Substitutions at the interface between an antibody Fv and Q9V1V9

The target was the protein with UniProt accession Q9V1V9: MSFVVIITGIPGVGKSTITRLALQRTKAKFKLINFGDLMFEEAVKAGLVNHRDEMRKLPLEIQRDLQMKVAKKISEMARQQPILLDTHATIKTPHGYLLGLPYEVIKTLNPNFIVIIEATPSEILGRRLRDLKRDRDVETEEQIQRHQDLNRAAAIAYAMHSNALIKIIENHEDKGLEEAVNELVEILDLAVKEYA

The starting antibody, numbered sequentially along each chain, was: VH: QVQLVQSGAEVKKPGASVKVSCETSGYTFTSYGISWVRQAPGHGLEWMGWISAYNGNTNYAQKLQGRVTMTTDTSTSTAYMELRSLRSDDTAVYYCARDSFYYYGMDVWGQGTLVTVSS VL: DIQMTQSPSSVSASVGDRVTITCRASQGISSWLAWFQHKPGKAPKLLIYAASSLQSGVPSRFSGSGSGTDFTLTISSLQPEDFATYYCQQAYSFPYTFGQGTRLEIK

Predicted structure:
Amino acid sequence: MSFVVIITGIPGVGKSTITRLALQRTKAKFKLINFGDLMFEEAVKAGLVNHRDEMRKLPLEIQRDLQMKVAKKISEMARQQPILLDTHATIKTPHGYLLGLPYEVIKTLNPNFIVIIEATPSEILGRRLRDLKRDRDVETEEQIQRHQDLNRAAAIAYAMHSNALIKIIENHEDKGLEEAVNELVEILDLAVKEYA
Amino acid sequence: QVQLVQSGAEVKKPGASVKVSCETSGYTFTSYGISWVRQAPGHGLEWMGWISAYNGNTNYAQKLQGRVTMTTDTSTSTAYMELRSLRSDDTAVYYCARDSFYYYGMDVWGQGTLVTVSS
Amino acid sequence: DIQMTQSPSSVSASVGDRVTITCRASQGISSWLAWFQHKPGKAPKLLIYAASSLQSGVPSRFSGSGSGTDFTLTISSLQPEDFATYYCQQAYSFPYTFGQGTRLEIK
Repeated sequence: MSFVVIITGIPGVGKSTITRLALQRTKAKFKLINFGDLMFEEAVKAGLVNHRDEMRKLPLEIQRDLQMKVAKKISEMARQQPILLDTHATIKTPHGYLLGLPYEVIKTLNPNFIVIIEATPSEILGRRLRDLKRDRDVETEEQIQRHQDLNRAAAIAYAMHSNALIKIIENHEDKGLEEAVNELVEILDLAVKEYA
Repeated sequence: QVQLVQSGAEVKKPGASVKVSCETSGYTFTSYGISWVRQAPGHGLEWMGWISAYNGNTNYAQKLQGRVTMTTDTSTSTAYMELRSLRSDDTAVYYCARDSFYYYGMDVWGQGTLVTVSS
Repeated sequence: DIQMTQSPSSVSASVGDRVTITCRASQGISSWLAWFQHKPGKAPKLLIYAASSLQSGVPSRFSGSGSGTDFTLTISSLQPEDFATYYCQQAYSFPYTFGQGTRLEIK
């Protein structure tokens, strides 16, 4: 018996804030896991990398092997408590993009929901421009839209292999944060029935 | 078709060394490790050690530490195991096996190399 | 080192029988256990990895279960080609270790 929720969204949608607030309010005791953090931990233990930015340079077979170990660990944890899994939709490689969660990984995780946090490209751009003190490259609205489209396409591919329900949660400028948090809490609260 | 082909049988005297080769094909050599496993007559399987073809890192069984050296040659996709200071109880069939780093196991094995140590 | 203890040491069985072999680790190894089949004059063959995952090309009559310290290999309907020695092996931490083996013989 397990309950796994995957949550994803591109930078600027407010995913971290929504996640933190929803976890404070939900009736279920979720464990928050970042898939990439676990992958990095395992790669460091094996002496394969020293820094996070080396992860995408690993051969694809090693990355897939590591993904399977991490997926198995998360699946075992999910037997004991519900899991909120924060993950990247894609991984950039020298030869293109790799889906962050290939078929065998998704099958092992067996998520109940894939939650996509979104906002309009103009809202995302506005939020990123207000945060430019970090000296980051700024995507155009068109690039932001393509990035959200790719993220959604990856989520659809994951759902096809797991029968997970897809839920898109919009984080709009007005009262959108509070609504987005409440929508996520509604999903997370479903886990209470699975572990009762 | 993944294949591991080992060097031929050897007869050695006590105190000598042996170096067994394991030539691999049909997969990306640098994406896996190689484990070495032996079986002495009348005994079970004994794991000897492992080497990463990715970066050359090794781990050896404690009883063999100091006597065994495992290496790879990425240009020929070949792994090597050298066992020094041979004793009669090192008589065994020696296997190489392709080994994943994390999740999958020792999934493809070489045919084995008989090493006989006799005076 | 993590010690792996198999039971029984040998099994005598007939074609069509259900056979169960157990493996116990001296400490928790999560699900990082593999099962191998070994016949004289041949290389060992991987049957099961990660405690319960069936290796490609292995017949579905083989199954594995367990986690933590106690693991089981089951052959649901024994076939003539299944008479061999079976080994468990932990892949949790170096040094990897094998069980002592279980010899499956014709009754």

All structures and binding outcomes described here were computed, and none was measured.

The first mutant changed heavy serine 100 to arginine, heavy phenylalanine 101 to isoleucine and light tyrosine 92 to aspartate. Set against the starting design, which served as the template, its predicted binding was inferior. Heavy Phe101 had rested against target Leu48 and Ile62, with its backbone hydrogen-bonded to target Asp65. Heavy Ser100 had only grazed that aspartate, and light Tyr92 had no consistent contact. The mutant could not be placed reliably on the target, leaving the cause open, and the template stayed.

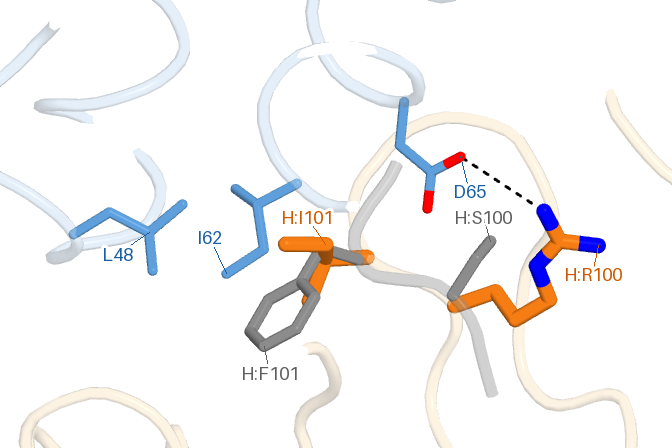
Heavy phenylalanine 101 to isoleucine and serine 100 to arginine, with old side chains gray, new ones orange and target Leu48, Ile62 and Asp65 blue. Here and below, any dashes link polar atoms that lie close in one sampled model; the text counts only contacts that most of the models share.

With heavy serine 100 to arginine, light alanine 91 to histidine and light tyrosine 92 to aspartate, the modelled association was far weaker than in the template. Neither light residue had made lasting contact with the target, and heavy Ser100 had hardly any. With no trustworthy structure for the mutant, the contacts did not explain the loss.

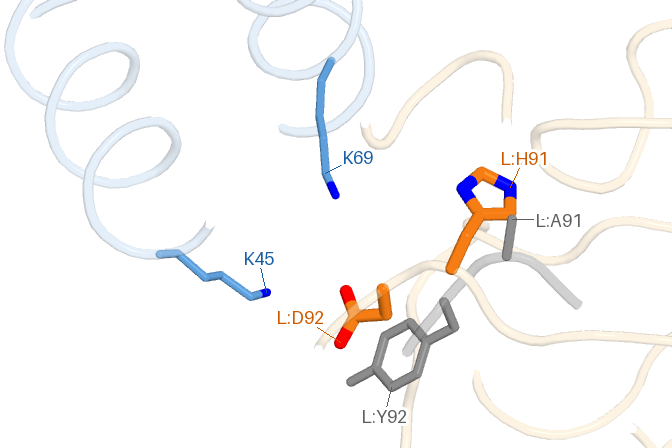
Light tyrosine 92 to aspartate and alanine 91 to histidine, with target Lys45 and Lys69.

Carrying heavy serine 100 to arginine, light tyrosine 92 to aspartate and light tyrosine 96 to arginine, the antibody was predicted to bind far less readily, and its placement was uncertain. Light Tyr96 had not engaged the target steadily. This position often lies between the heavy and light domains, where a new charge might disturb the loops, but its effect was not isolated.

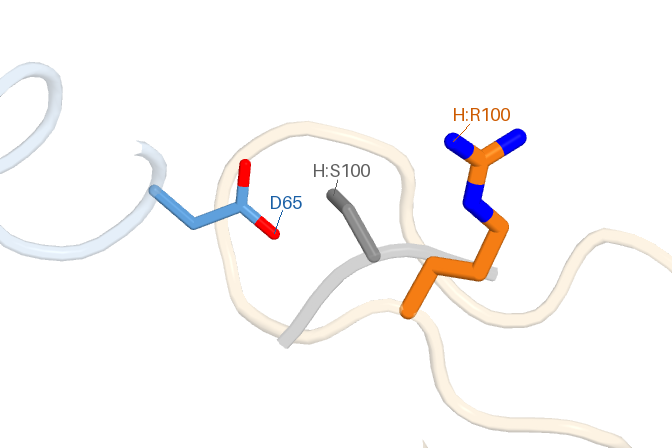
Heavy serine 100 to arginine, with target Asp65.

For heavy aspartate 99 to valine, heavy serine 100 to arginine and light tyrosine 92 to aspartate, the computation gave tighter binding. Where serine had scarcely reached, the long, positive heavy Arg100 lay against target Asp65 and formed a salt bridge. Heavy Tyr102 traded target Ala46 and Leu48 for Met68, and heavy Thr28 lost its hydrogen bond to target Glu61. Heavy Val99 and light Asp92 made no steady contact. Since the other two substitutions had also appeared in the earlier mutants, valine may have helped indirectly, perhaps by removing a charge that competed for the arginine. This mutant became the template.

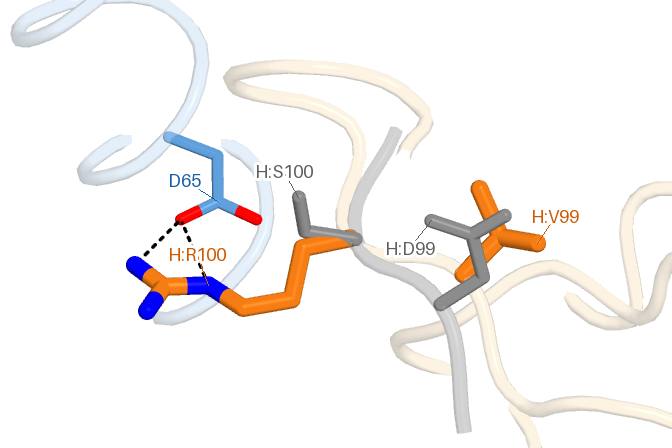
Heavy serine 100 to arginine and aspartate 99 to valine, with target Asp65.

Changing heavy valine 99 to aspartate and heavy tyrosine 102 to tryptophan was expected to compromise binding severely. The tyrosine had lain along a target helix at Asp65, Met68 and Lys69, and no dependable arrangement emerged for its replacement. The larger ring, the restored charge or both could have been responsible.

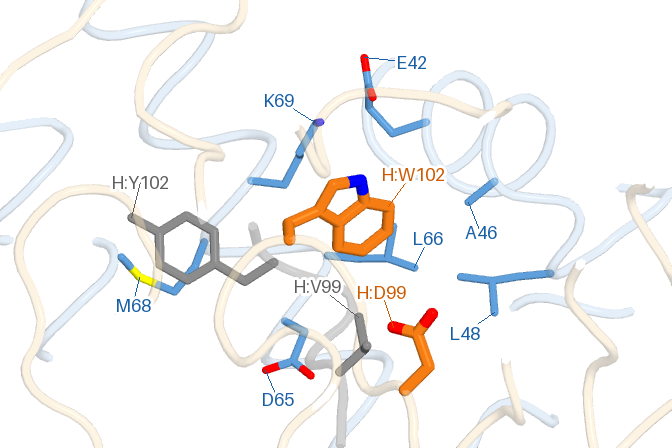
Heavy tyrosine 102 to tryptophan and valine 99 to aspartate, with target residues including Asp65, Met68 and Lys69.

With heavy tyrosine 54 to tryptophan and heavy valine 99 to aspartate, predicted binding deteriorated sharply relative to the template. Heavy Tyr54 had covered a nonpolar patch formed by target Leu48, Leu58, Pro59 and Ile62. Tryptophan might have been too bulky there, but the modelled complex was unreliable, and the aspartate again confounded the comparison.

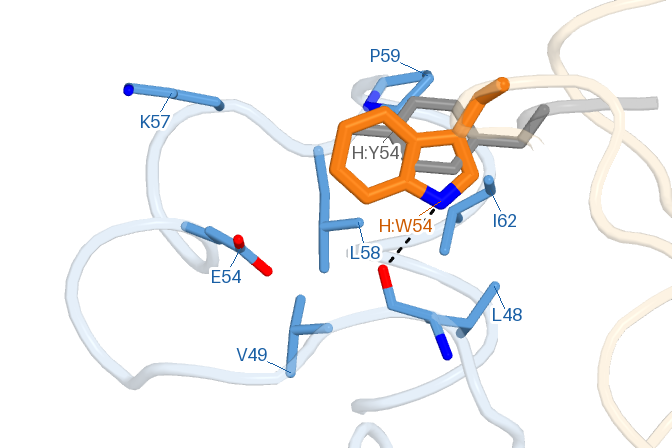
Heavy tyrosine 54 to tryptophan, with target residues including Leu48, Leu58, Pro59 and Ile62.

A mutant combining heavy glycine 33 to leucine, valine 99 to aspartate and phenylalanine 101 to leucine was set against the template, and its predicted binding was about the same. The antibody shifted. Heavy Leu33 reached target Leu48 and Ile62, which heavy Phe101 had covered, while heavy Leu101 met target Asp65 and Leu66. Heavy Trp50 gained target Ala46, Gly47 and Leu48, but heavy Ser31 lost target Glu61. The new packing may have offset a cost from heavy Asp99. The template was retained.

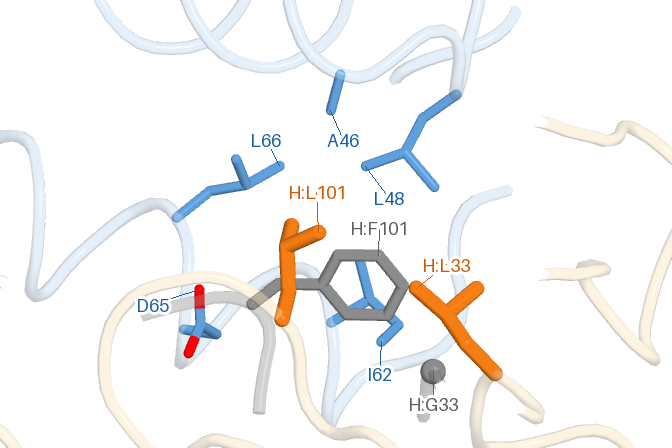
Heavy phenylalanine 101 to leucine and glycine 33 to leucine, with target Ala46, Leu48, Ile62, Asp65 and Leu66.

In the mutant with heavy glycine 33 to phenylalanine, alanine 53 to proline and phenylalanine 101 to leucine, modelled binding was slightly stronger than in the template. Heavy Phe33 put a ring against target Ala46 and Leu48, where glycine had offered no side chain. Heavy Leu101 gave up target Leu48 but kept Ile62 and the backbone hydrogen bond to Asp65. Heavy Pro53 made no regular contact, and heavy Tyr54 lost target Ile62. Sharing the nonpolar patch between two side chains plausibly helped, and all three substitutions were carried forward.

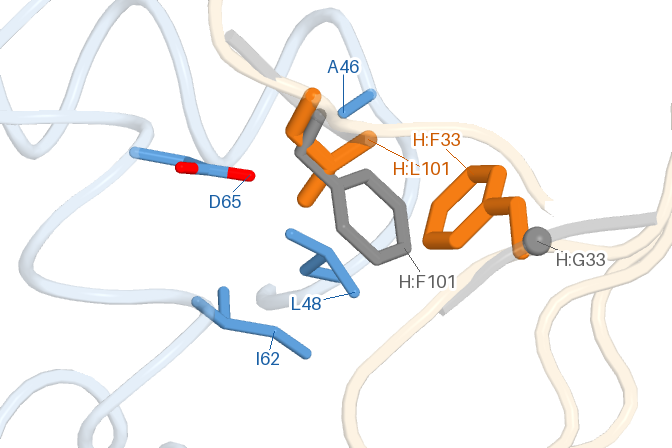
Heavy phenylalanine 101 to leucine and glycine 33 to phenylalanine, with target Ala46, Leu48, Ile62 and Asp65.

After heavy tyrosine 104 to tryptophan alone, the antibody was predicted to bind much less readily. The tyrosine had leaned on target Lys69, whose long hydrocarbon stem can support an aromatic ring. The mutant had no convincing bound structure, so crowding by the larger ring was only a possible explanation.

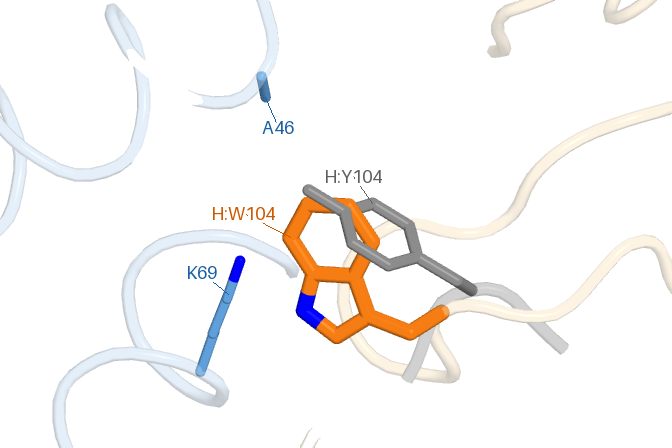
Heavy tyrosine 104 to tryptophan, with target Ala46 and Lys69.

For heavy serine 52 to threonine with heavy valine 99 to aspartate, the computed result was far weaker binding. Heavy Ser52 had just brushed target Leu48, and the new contacts could not be established. An added methyl group might have crowded the loop, although the recurring losses with heavy Asp99 made that residue a suspect too.

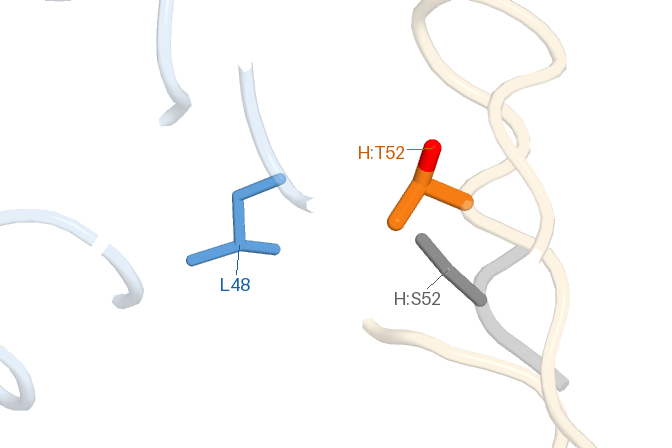
Heavy serine 52 to threonine, with target Leu48.

Changing heavy tyrosine 54 to phenylalanine and light serine 93 to threonine was expected to impair binding greatly. The ring, now without its hydroxyl, kept target Leu58 and Pro59 and added Lys57, while light Thr93 merely skimmed target Lys45. Heavy Phe33 and Trp50 gained contacts, but hydrogen bonds disappeared from heavy Ser31 to target Glu61 and from heavy Asn55 and Asn57 to the backbone of target Gly47. The gains apparently did not make up for those polar anchors.

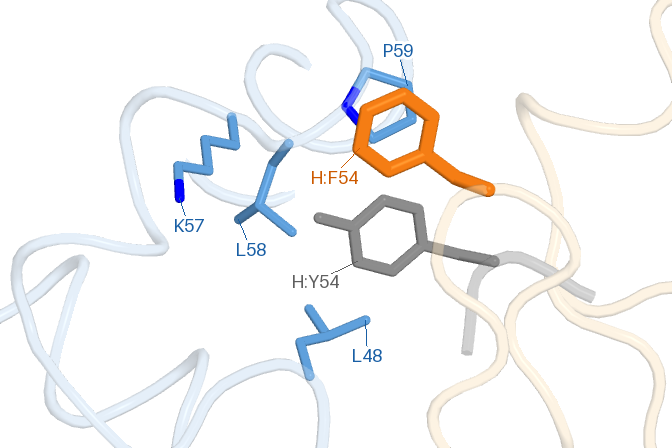
Heavy tyrosine 54 to phenylalanine, with target Leu48, Lys57, Leu58 and Pro59.

With heavy threonine 30 to isoleucine and heavy asparagine 57 to arginine, predicted binding improved. The threonine had made only glancing contact with target Pro59 and Ile62, whereas isoleucine settled against the proline ring, a good nonpolar match. Heavy Arg57 lay against target Gly47 instead of hydrogen-bonding to its backbone as asparagine had. Both substitutions entered the template.

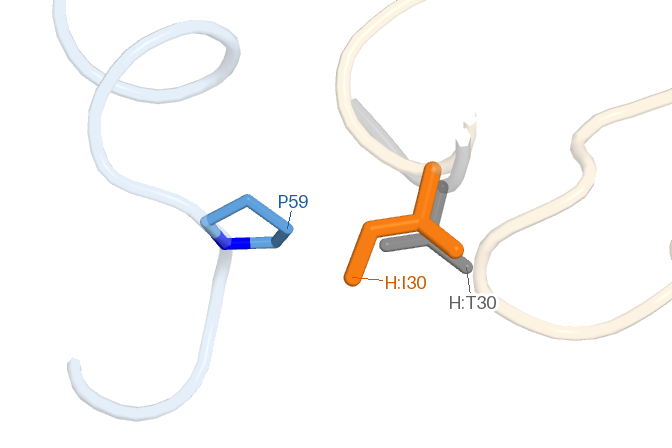
Heavy threonine 30 to isoleucine, with target Pro59.

When heavy isoleucine 30 to threonine was compared with this template, its computed binding was inferior. Contact with target Pro59 became marginal again, and gains elsewhere, including hydrogen bonds from heavy Arg57 to target Gly47 and light Ser30 to target Glu76, did not compensate. This reversal isolated a benefit from heavy Ile30, probably its hydrophobic packing, and the isoleucine stayed.

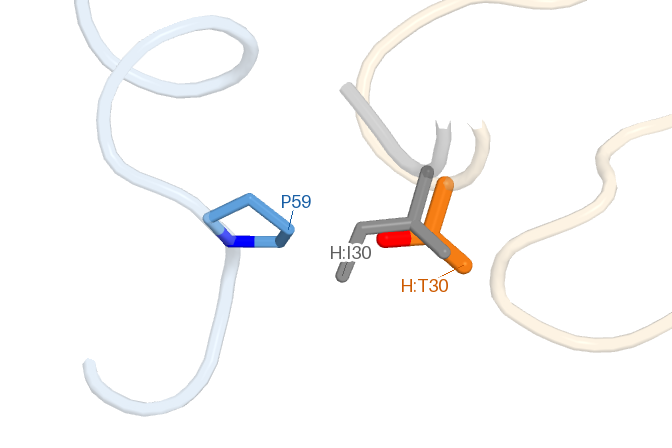
Heavy isoleucine 30 to threonine, with target Pro59.

In the heavy tyrosine 54 to threonine mutant, the modelled association was far weaker than in the template. Threonine kept target Pro59 and hydrogen-bonded to the backbone of target Lys57, but lost Leu58. The antibody moved, gaining contacts around target Glu61 while separating heavy Ile30 from target Pro59 and breaking the bond from heavy Asn55 to target Gly47. The tyrosine therefore seemed to help position its neighbors.

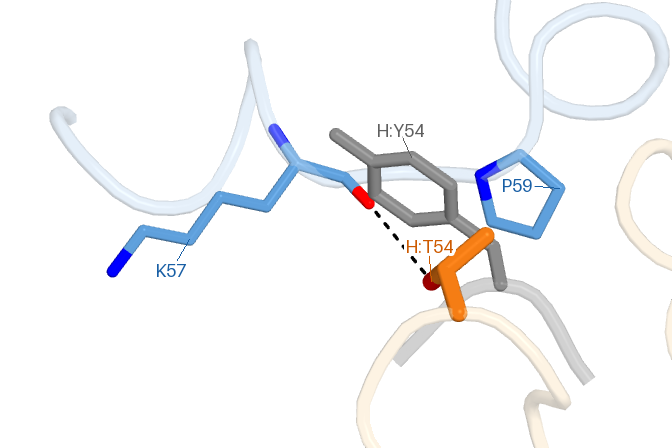
Heavy tyrosine 54 to threonine, with the old antibody overlaid on the new pose beside target Lys57 and Pro59.

Given heavy phenylalanine 33 to leucine, heavy tyrosine 54 to phenylalanine and light alanine 50 to aspartate, the antibody was predicted to bind far less readily. Heavy Leu33 kept target Leu48, heavy Phe54 added target Lys57, and light Asp50 turned a faint contact with target Lys72 into a salt bridge. However, heavy Ile30 left target Pro59, and heavy Asn55 again lost its bond to target Gly47. That repetition cast suspicion on heavy Phe54 without isolating it, and none of the substitutions was kept.

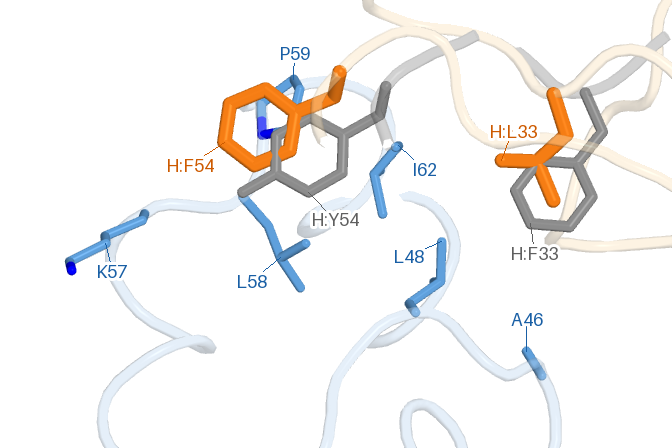
Heavy tyrosine 54 to phenylalanine and phenylalanine 33 to leucine, with target residues including Leu48, Lys57, Leu58 and Pro59.

For light alanine 34 to asparagine, the computation returned tighter binding. Neither residue touched the target consistently, and heavy Arg100 lost its packing against target Asp65 while keeping the salt bridge. The contacts did not explain the gain, though asparagine might have supported the neighboring loops from within. This mutant became the template.

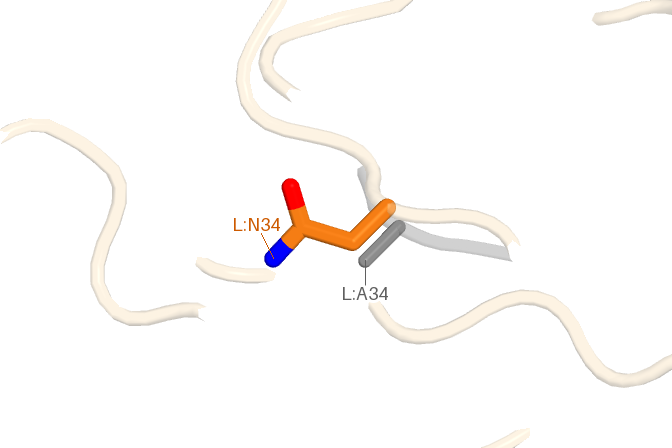
Light alanine 34 to asparagine, with no target residue near enough to be drawn.

Changing heavy isoleucine 30 to glutamine, serine 52 to tyrosine and tyrosine 102 to isoleucine was expected to compromise binding badly. Heavy Tyr102 had spanned target Asp65, Met68, Lys69 and Lys72, with a backbone hydrogen bond to Lys69. The mutant removed that ring, made the partner of target Pro59 polar and added bulk near target Leu48. Any of these could have hurt, and no reliable structure was available to distinguish them.

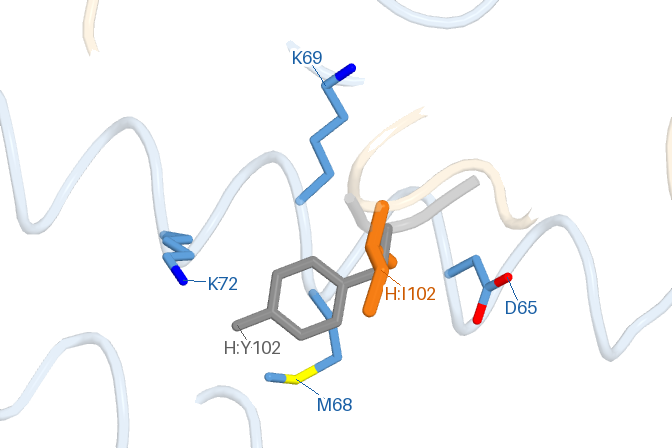
Heavy tyrosine 102 to isoleucine, with target Asp65, Met68, Lys69 and Lys72.

With heavy arginine 100 to asparagine, predicted binding deteriorated slightly. The shorter, neutral side chain hardly reached target Asp65, and the salt bridge vanished, as did a hydrogen bond from heavy Thr28 to target Glu61. Heavy Leu101 exchanged target Ile62 for Leu48. New hydrogen bonds from heavy Arg57 to target Gly47 and Asn50 perhaps cushioned the loss, but the template kept heavy Arg100.

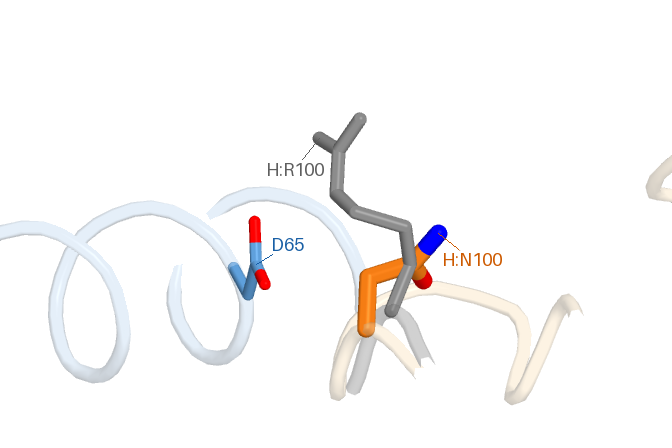
Heavy arginine 100 to asparagine, with target Asp65.

The best design overall carried heavy Ile30, Phe33, Pro53, Arg57, Val99, Arg100 and Leu101 with light Asn34 and Asp92. It was predicted to bind far better than the starting antibody, through a confidently modelled interface. Its sequence was: VH: QVQLVQSGAEVKKPGASVKVSCETSGYTFISYFISWVRQAPGHGLEWMGWISPYNGRTNYAQKLQGRVTMTTDTSTSTAYMELRSLRSDDTAVYYCARVRLYYYGMDVWGQGTLVTVSS VL: DIQMTQSPSSVSASVGDRVTITCRASQGISSWLNWFQHKPGKAPKLLIYAASSLQSGVPSRFSGSGSGTDFTLTISSLQPEDFATYYCQQADSFPYTFGQGTRLEIK

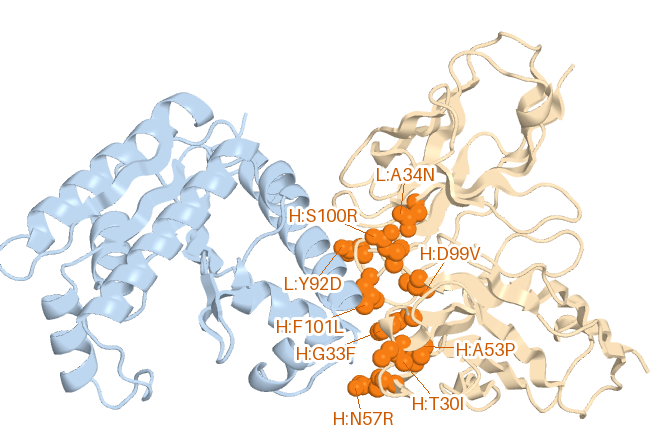
The whole final complex, with the target pale blue, the antibody pale orange and side chains that differ from the start as orange spheres.

The predictions favored nonpolar cover for the target's hydrophobic patch: heavy Ile30 on target Pro59, heavy Tyr54 on target Leu58 and Pro59, and, as part of a joint change, heavy Phe33 on target Ala46 and Leu48 with heavy Leu101 on target Ile62. Along the target helix from Asp65 to Lys73, they favored the aromatic rings of heavy Tyr102, heavy Tyr104 and light Trp32, with a modest preference for a positive heavy Arg100 opposite target Asp65. Small polar side chains completed the modelled interface, hydrogen-bonding heavy Thr28 and Ser31 to target Glu61, heavy Asn55 to the backbone of target Gly47, and light Ser31 to target Glu76.

Behind the contact surface, the predictions favored light Asn34 and, less directly, heavy Val99 over aspartate. They argued against tryptophan at heavy position 104 and against replacing heavy Tyr54 or Tyr102, although the latter was changed only in combination. Even substitutions that kept an aromatic ring accompanied large predicted losses, and new contacts did not reliably compensate when established ones were displaced.